# Mutating a minibinder against a bacterial Aha1-like protein

The target was a bacterial Activator of Hsp90 ATPase homologue 1/2-like C-terminal domain-containing protein, or possibly one domain of it.

Target sequence: MATKHIIWRLHLKSPPKHVFTLLNTAEGRERFWCEKSSETDTGILFEFPNGMKYIGKVYERATDKVFKIDYFHSSVAFELEKNAIGGTDLTLTNSRVSNDEYEQMKAGWVSVLLNLKAVADFGIDLRNHDQGKTWDQGYVDN

Starting minibinder, 66 residues: SFFAALFDLDENFSDEELKVLFRAGNLLLKLFGKRPEKTGKKFTAEDVDDFYELFREVIEQVKASR

Here is the predicted structure of the unmutated complex.
Amino acid sequence: MATKHIIWRLHLKSPPKHVFTLLNTAEGRERFWCEKSSETDTGILFEFPNGMKYIGKVYERATDKVFKIDYFHSSVAFELEKNAIGGTDLTLTNSRVSNDEYEQMKAGWVSVLLNLKAVADFGIDLRNHDQGKTWDQGYVDN
Amino acid sequence: SFFAALFDLDENFSDEELKVLFRAGNLLLKLFGKRPEKTGKKFTAEDVDDFYELFREVIEQVKASR
């Protein structure tokens, strides 16, 4: 198979409106996902701790429900469902992931999602913020 | 501890599956060393149960990817 997909589920105490805001705003993305982010004419700019940059086209912004973008030539969708305690059941689906990138992307999403839970539910930033200690060197926390 | 829970499952995990589980476990251990910024208080028993269930969900999803 030329490509694979990744599915992760995450239970959050934070309501969908708060979680969607973290995904959909530059300030929100900077709290868990990347060092700097902005809106551009062609998509969302992500700047990572190691200096890498990527612009991902936005496929869907369904307020409080779906955030879907191009991400490193794959597609990632965050689907938000309100749960029984007023929080969010989040499903991440990363489609068209190349076989060569699959295991690294699968593990990398764990870090991003745990960073999201820490920020959303507890206001805690788990990241080390050191440009010399990043995921491409094997660090789980940047 | 979640590392004990991992071994209690008695599963044959591949090297790549273990990479995911150890990443999740190490980040959760780092989180346990923090305090919620909004309250400044230690995590509650309910928070700890939530973290345990999160780790179990990671395990289940690793198995589901097989």
């Amino acid at each position: 198979m030329a490509t694979k997909h990744i599915i992760w589920r995450l239970h959050l105490k934070s309501p969908p409106k708060h979680v969607f805001t973290l995904l959909n705003t530059a300030e929100g993305r900077e709290r868990f996902w990347c060092e700097k982010s902005s809106e551009t004419d062609t998509g969302i700019l992500f700047e990572f701790p190691n200096g890498m940059k990527y612009i991902g086209k936005v496929y869907e912004r369904a307020t409080d429900k779906v955030f879907k973008i191009d991400y490193f030539h794959s597609s990632v969708a965050f689907e938000l469902e309100k749960n029984a305690i007023g929080g969010t059941d989040l499903t991440l689906t990363n489609s068209r992931v190349s076989n060569d990138e699959y295991e690294q992307m699968k593990a990398g999403w764990v870090s991003v999602l745990l960073n999201l839970k820490a920020v959303a539910d507890f206001g805690i930033d788990l990241r080390n913020h050191d440009q010399g200690k990043t995921w491409d060197q094997g660090y789980v926390d940047n | 501890s979640f590392f004990a829970a991992l071994f209690d499952l008695d599963e044959n995990f591949s090297d790549e599956e273990l990479k995911v589980l150890f990443r999740a476990g190490n980040l959760l251990l780092k989180l346990f060393g923090k305090r919620p910024e909004k309250t400044g208080k230690k995590f509650t028993a309910e928070d700890v149960d939530d973290f345990y269930e999160l780790f179990r969900e990671v395990i289940e999803q690793v198995k589901a990817s097989r």

The site combined a target strand carrying W8 and R9, a helical stretch from E103 to F122, and loops bearing I124, L126, V140 and D141. Much of it was nonpolar, with charged residues interspersed. Binder helix 2 lay along the helical stretch and the loops, while helix 3 reached from the target's K13 and K117 to its W8.

All structures, and all verdicts on whether binding rose, fell or held steady, were computed rather than measured. Each variant was built on and compared with the best design so far, called the baseline.

## E16N+A24Y+D47F

E16N+A24Y+D47F ranked far lower than the starting design and could not be placed reliably on the target. In binder helix 2, A24 had grazed the target's V110 and L114, where tyrosine may not have fitted. However, D47F also removed the acid paired with target K13, and E16N removed one near target E103, so the cause remained unresolved.

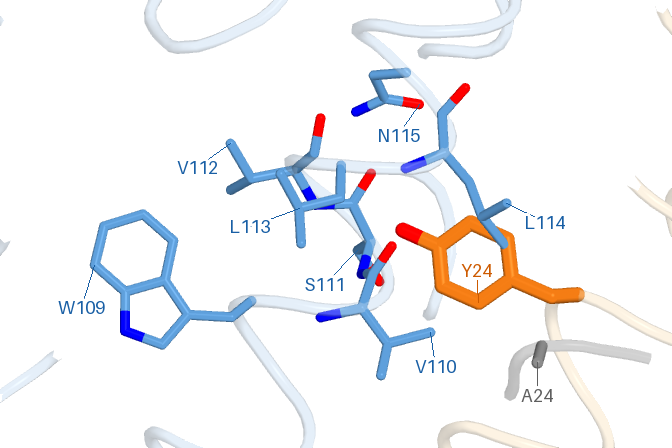
A24Y overlaid on the baseline pose near target V110, S111 and L114, with the old side chain gray, the new one orange and target residues blue. These views use one predicted model apiece and draw its polar contacts as dashes; the text follows the consensus of the predictions, so the two can differ.

## S1G+K38Q

Predicted affinity was about the same with S1G+K38Q. Binder position 1 made no lasting contact as either serine or glycine. In helix 2, Q38 and nearby R35 gained contact with the target's I124, without evident benefit. The baseline stayed as it was.

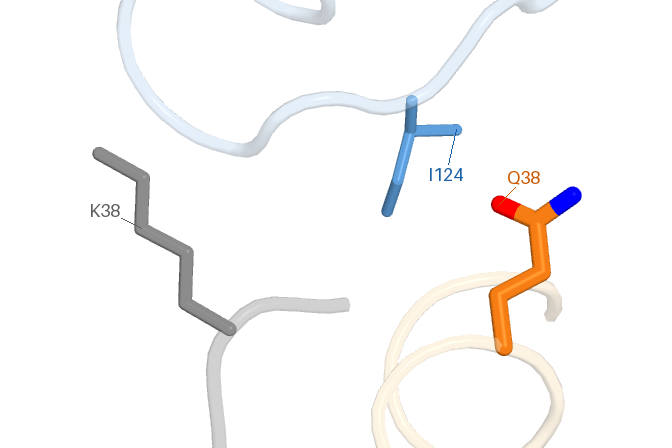
K38Q beside target I124, with the old binder overlaid on the new pose.

## A24V+Q61M

A24V+Q61M underperformed badly in silico, yielding no trustworthy pose. Q61, in binder helix 3, had rested against the target's W8 and R9 and hydrogen-bonded to the R9 backbone. Methionine lacks the amide for that bond, while branched valine may have crowded binder position 24. Either could have been responsible.

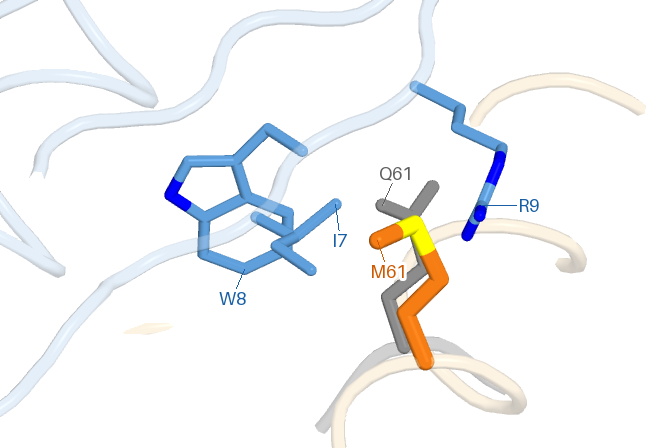
Q61M overlaid on the baseline pose beside target I7, W8 and R9.

## L27K+L28K+F51Y

L27K+L28K+F51Y was predicted to weaken binding greatly, and its placement was uncertain. Binder L27 had sat among the target's S111, L114, V140 and D141, with binder L28 brushing the same L114. Burying lysine charges there was probably costly, although F51Y also added a hydroxyl to a ring that had met target F122.

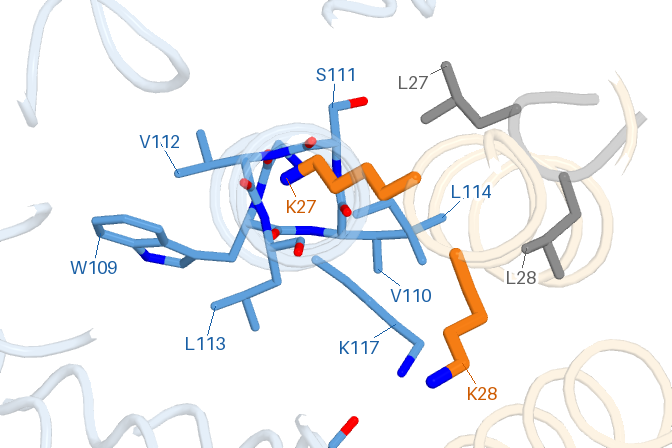
L27K+L28K overlaid on the baseline pose near target S111, L114 and K117.

## K30L+Q61F

K30L+Q61F ranked lower than the baseline. Binder L30 still touched the target's L126 and D141, but lost lysine's hydrogen bond to the L126 backbone and its salt bridge with D141. Binder F61 spread over target I6, I7, W8 and K106, giving up the bond to R9. Nonpolar contact apparently did not repay the lost polar interactions.

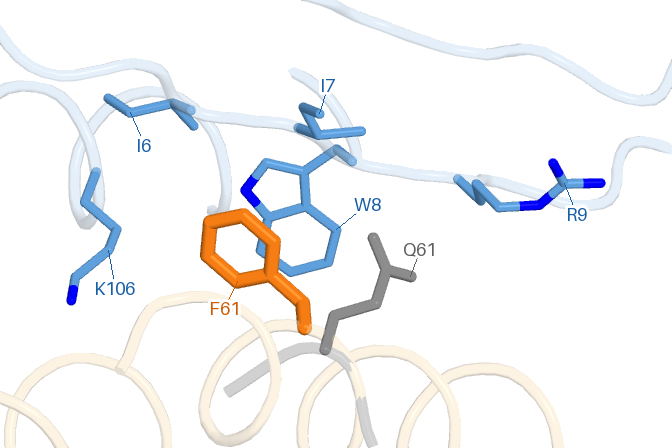
Q61F among target I6, I7, W8, R9 and K106.

## D47S+Q61L

The D47S+Q61L variant was expected to be a much weaker binder. No dependable complex emerged, leaving only the old contacts as clues. Serine could not reproduce the salt bridge with target K13, nor leucine the side-chain hydrogen bond to target R9, so helix 3 may have lost polar anchoring at both positions.

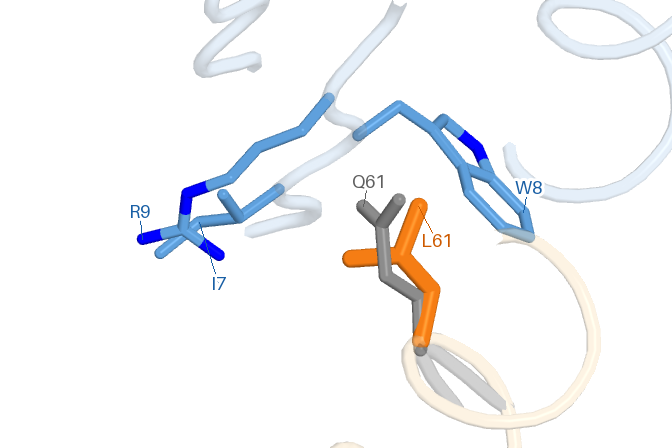
Q61L overlaid on the baseline pose beside target I7, W8 and R9.

## K38Q+D50E+S65M

K38Q+D50E+S65M outperformed the starting design in silico and became the baseline. At the end of binder helix 3, M65 exchanged serine's hydrogen bond to target K106 for packing against I7, W8 and K106, a surface suited to a flexible, nonpolar side chain. The longer acid at binder position 50 switched its salt bridge from target K117 to K13, and binder E16 no longer held its charge close to target E103.

Binder Q38 again met target I124. Since K38Q had made little difference earlier, the gain probably came from D50E, S65M or both.

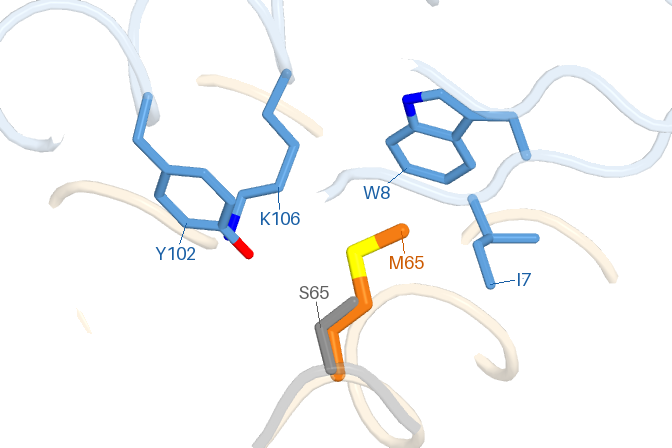
S65M beside target I7, W8, Y102 and K106.

## Q38R+L54F

Predicted affinity was lower with Q38R+L54F. Binder R38 lost glutamine's contact with target I124, while F54, in helix 3, left target K117 for L10, V110 and L114. Binder R23 also lost target V110, and binder L31 lost target A118 and F122, suggesting that the bulky ring disturbed the seating of helix 2.

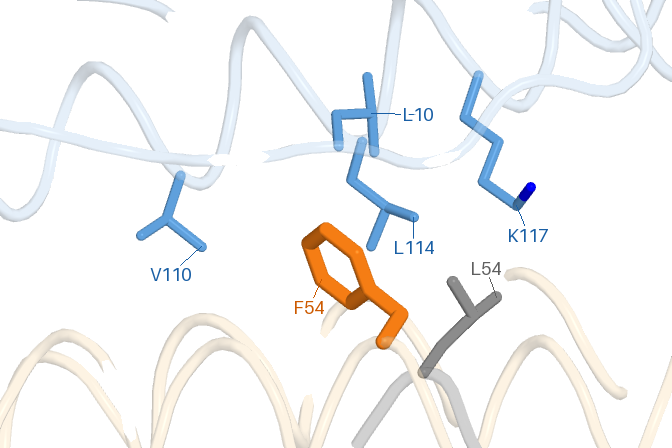
L54F among target L10, V110, L114 and K117.

## N26T+V58F

N26T+V58F was predicted to strengthen binding, and both mutations were carried forward. In binder helix 3, V58 had only skimmed target W8, whereas F58 reached W8, V110 and L114, plausibly filling spare hydrophobic space. In helix 2, T26 made fuller contact with target V140 than asparagine had, so the credit could not be assigned to one mutation. The gain came although binder E16 again approached the like-charged target E103.

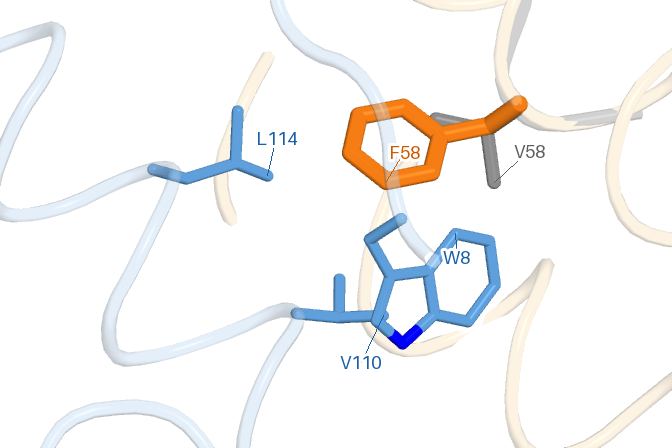
V58F beside target W8, V110 and L114.

## V20A+A24E+Q61S

V20A+A24E+Q61S ranked far below the new baseline, with no reliable pose. Alanine shortened binder V20, which had touched target W8 and A107, and A24E introduced a charge near target V110 and L114. Serine at binder position 61 was probably too short to reach the target's R9 backbone. Any of these could have contributed.

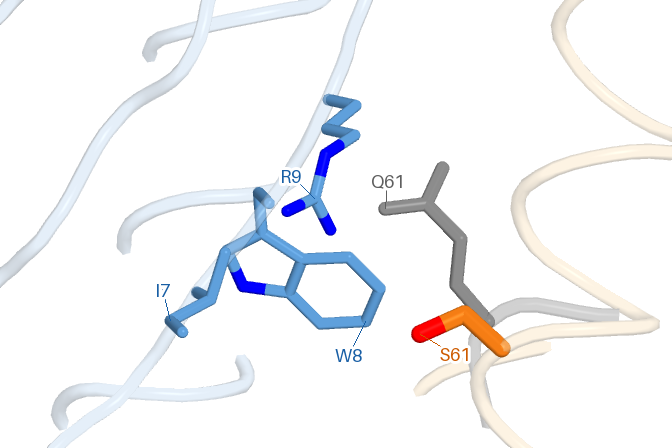
Q61S overlaid on the baseline pose beside target I7, W8 and R9.

## K34L+R35L

K34L+R35L left predicted affinity essentially unchanged and was not kept. Both helix 2 leucines preserved the earlier contacts, position 34 with target I124 and position 35 with target F122 and I124. Lysine and arginine had probably contributed through their hydrocarbon stems, which leucine could mimic.

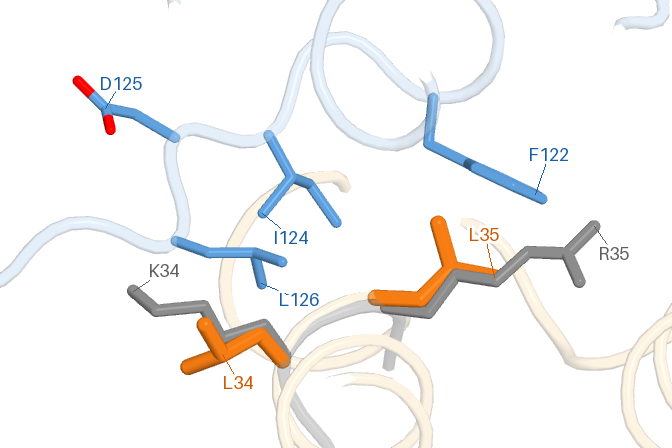
K34L+R35L near target F122, I124 and L126.

## Q38D+Q61W

With Q38D+Q61W, predicted affinity was much lower and the binding geometry uncertain. Binder Q38 had only brushed target F122, G123 and I124 in this baseline, while binder Q61 still bonded to the target's R9 backbone. Tryptophan may have disrupted that fit, though an aspartate near nonpolar residues could also have hurt.

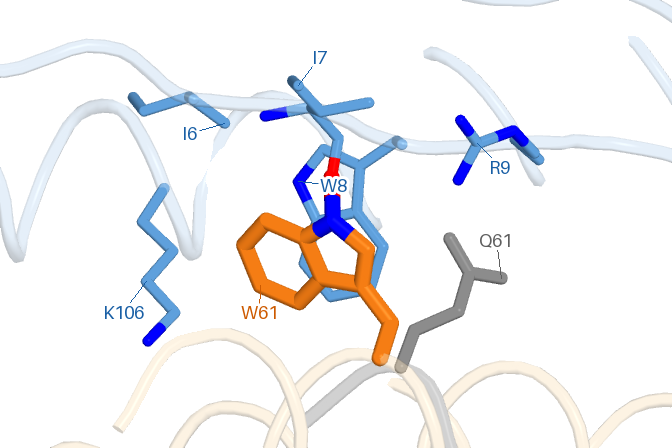
Q61W near target I7, W8, R9 and K106.

## V20I+L31F+A64E

V20I+L31F+A64E underperformed the baseline in silico. Binder I20 added target K106 to valine's contacts, and binder E64 formed a salt bridge with target R9 where alanine had made no steady contact. In helix 2, F31 kept the target's F122, I124 and L126 but lost A118. The flat ring may have fitted this cluster less well than leucine, or isoleucine may have crowded its own site.

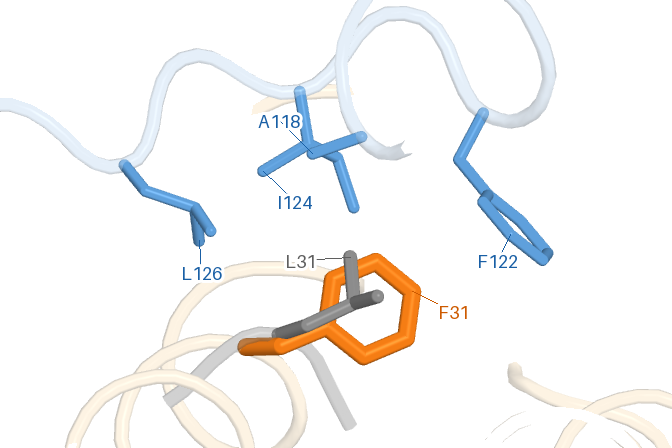
L31F among target A118, F122, I124 and L126.

## R23M+L54G

R23M+L54G was predicted to weaken binding sharply. In binder helix 2, M23 retained arginine's packing and reached target W135, but lost the hydrogen bonds to target S111 and the A107 backbone. Binder G54 gave up leucine's contacts with target L10 and K117. Both losses were plausible causes, as was glycine's tendency to destabilize helices.

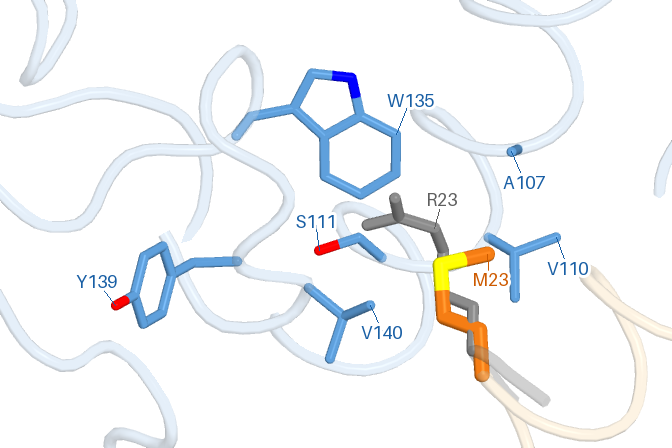
R23M among target A107, V110, S111, W135 and V140.

## V20I+L31F+K34L

V20I+L31F+K34L was expected to be a weaker binder than the baseline. Binder I20 again reached target K106, and binder L34 gained packing against target L126 as binder K30 lost it. This time F31 retained target A118, so losing that contact could not explain both declines. The shared V20I+L31F pair was the likely cause, but the contacts did not show why.

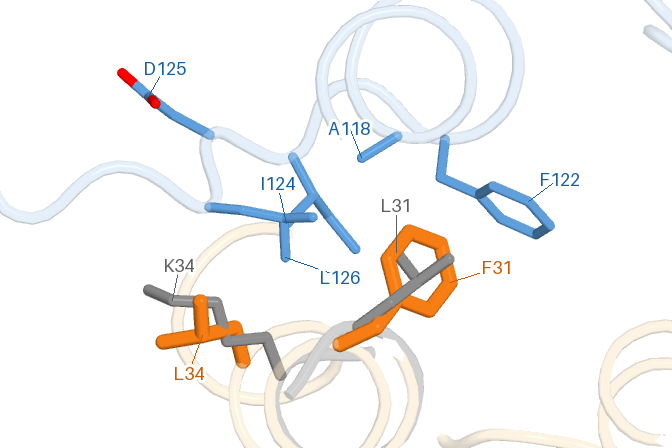
L31F+K34L beside target A118, F122, I124 and L126.

## L31R+K34R

L31R+K34R ranked far lower and produced no credible pose. K34R conserved the charge at a binder position that had tolerated leucine. L31R was therefore the likelier cause, since it put a charge where leucine had nestled among the target's nonpolar A118, F122, I124 and L126.

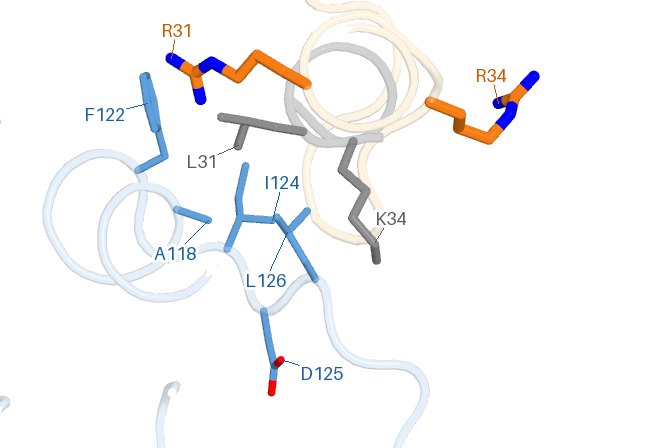
L31R+K34R overlaid on the baseline pose near target A118, F122, I124 and L126.

## E16T+A24S+L54A

E16T+A24S+L54A underperformed by a wide margin in silico. Binder T16 replaced a like-charge pairing with a hydrogen bond to target E103, and binder S24 still only grazed target V110 and L114. Binder A54 kept target K117 but lost L10, while helix 2 gained some contacts and shed others. Poorer packing may have outweighed the new bond, and threonine and serine also favor helices less than the residues they replaced.

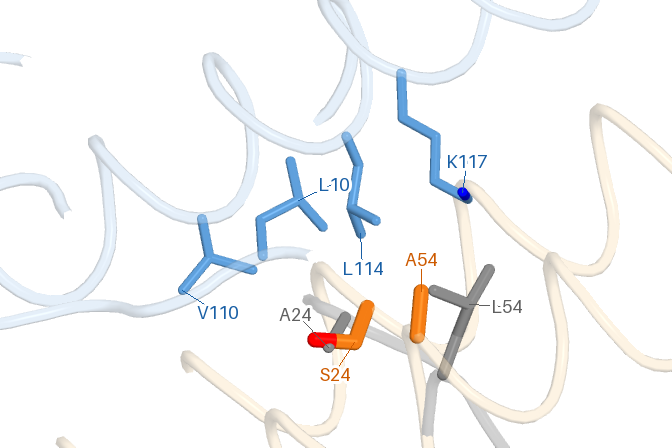
A24S+L54A near target L10, V110, L114 and K117.

## The resulting design

The best design carried N26T+K38Q+D50E+V58F+S65M. It ranked far higher than the start, and its interface was predicted with confidence.

Final sequence: SFFAALFDLDENFSDEELKVLFRAGTLLLKLFGKRPEQTGKKFTAEDVDEFYELFREFIEQVKAMR

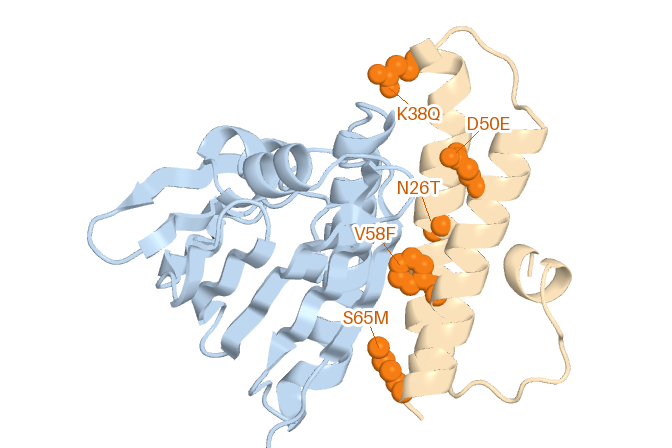
The final complex, with the target pale blue, the binder pale orange and side chains that differ from the start as orange spheres.

## What this target wants from a binder

The predictions favored a hydrophobic core of well-matched side chains. On the binder, that meant leucine at 27 against target L114 and V140, at 31 among target A118, F122, I124 and L126, and at 54 against target L10 and K117. Both improved variants enlarged a side chain near target W8, with phenylalanine at binder position 58 and methionine at 65. Because mutations always came in groups, these individual preferences remained inferences.

Around that core, the predictions favored specific polar partners: binder R23 for target S111 and the A107 backbone, binder K30 for target D141 and the L126 backbone, binder Q61 for the target's R9 backbone, and an acid within reach of target K13. Binder positions 34 and 35 accepted either long basic residues or leucine.

The predictions argued against charges at binder positions 27, 28 and 31, the V20I+L31F pair, and either shrinking or enlarging L54. Every variant that replaced the binder's small A24 or its hydrogen-bonding Q61 also ranked lower, so the favored design kept both.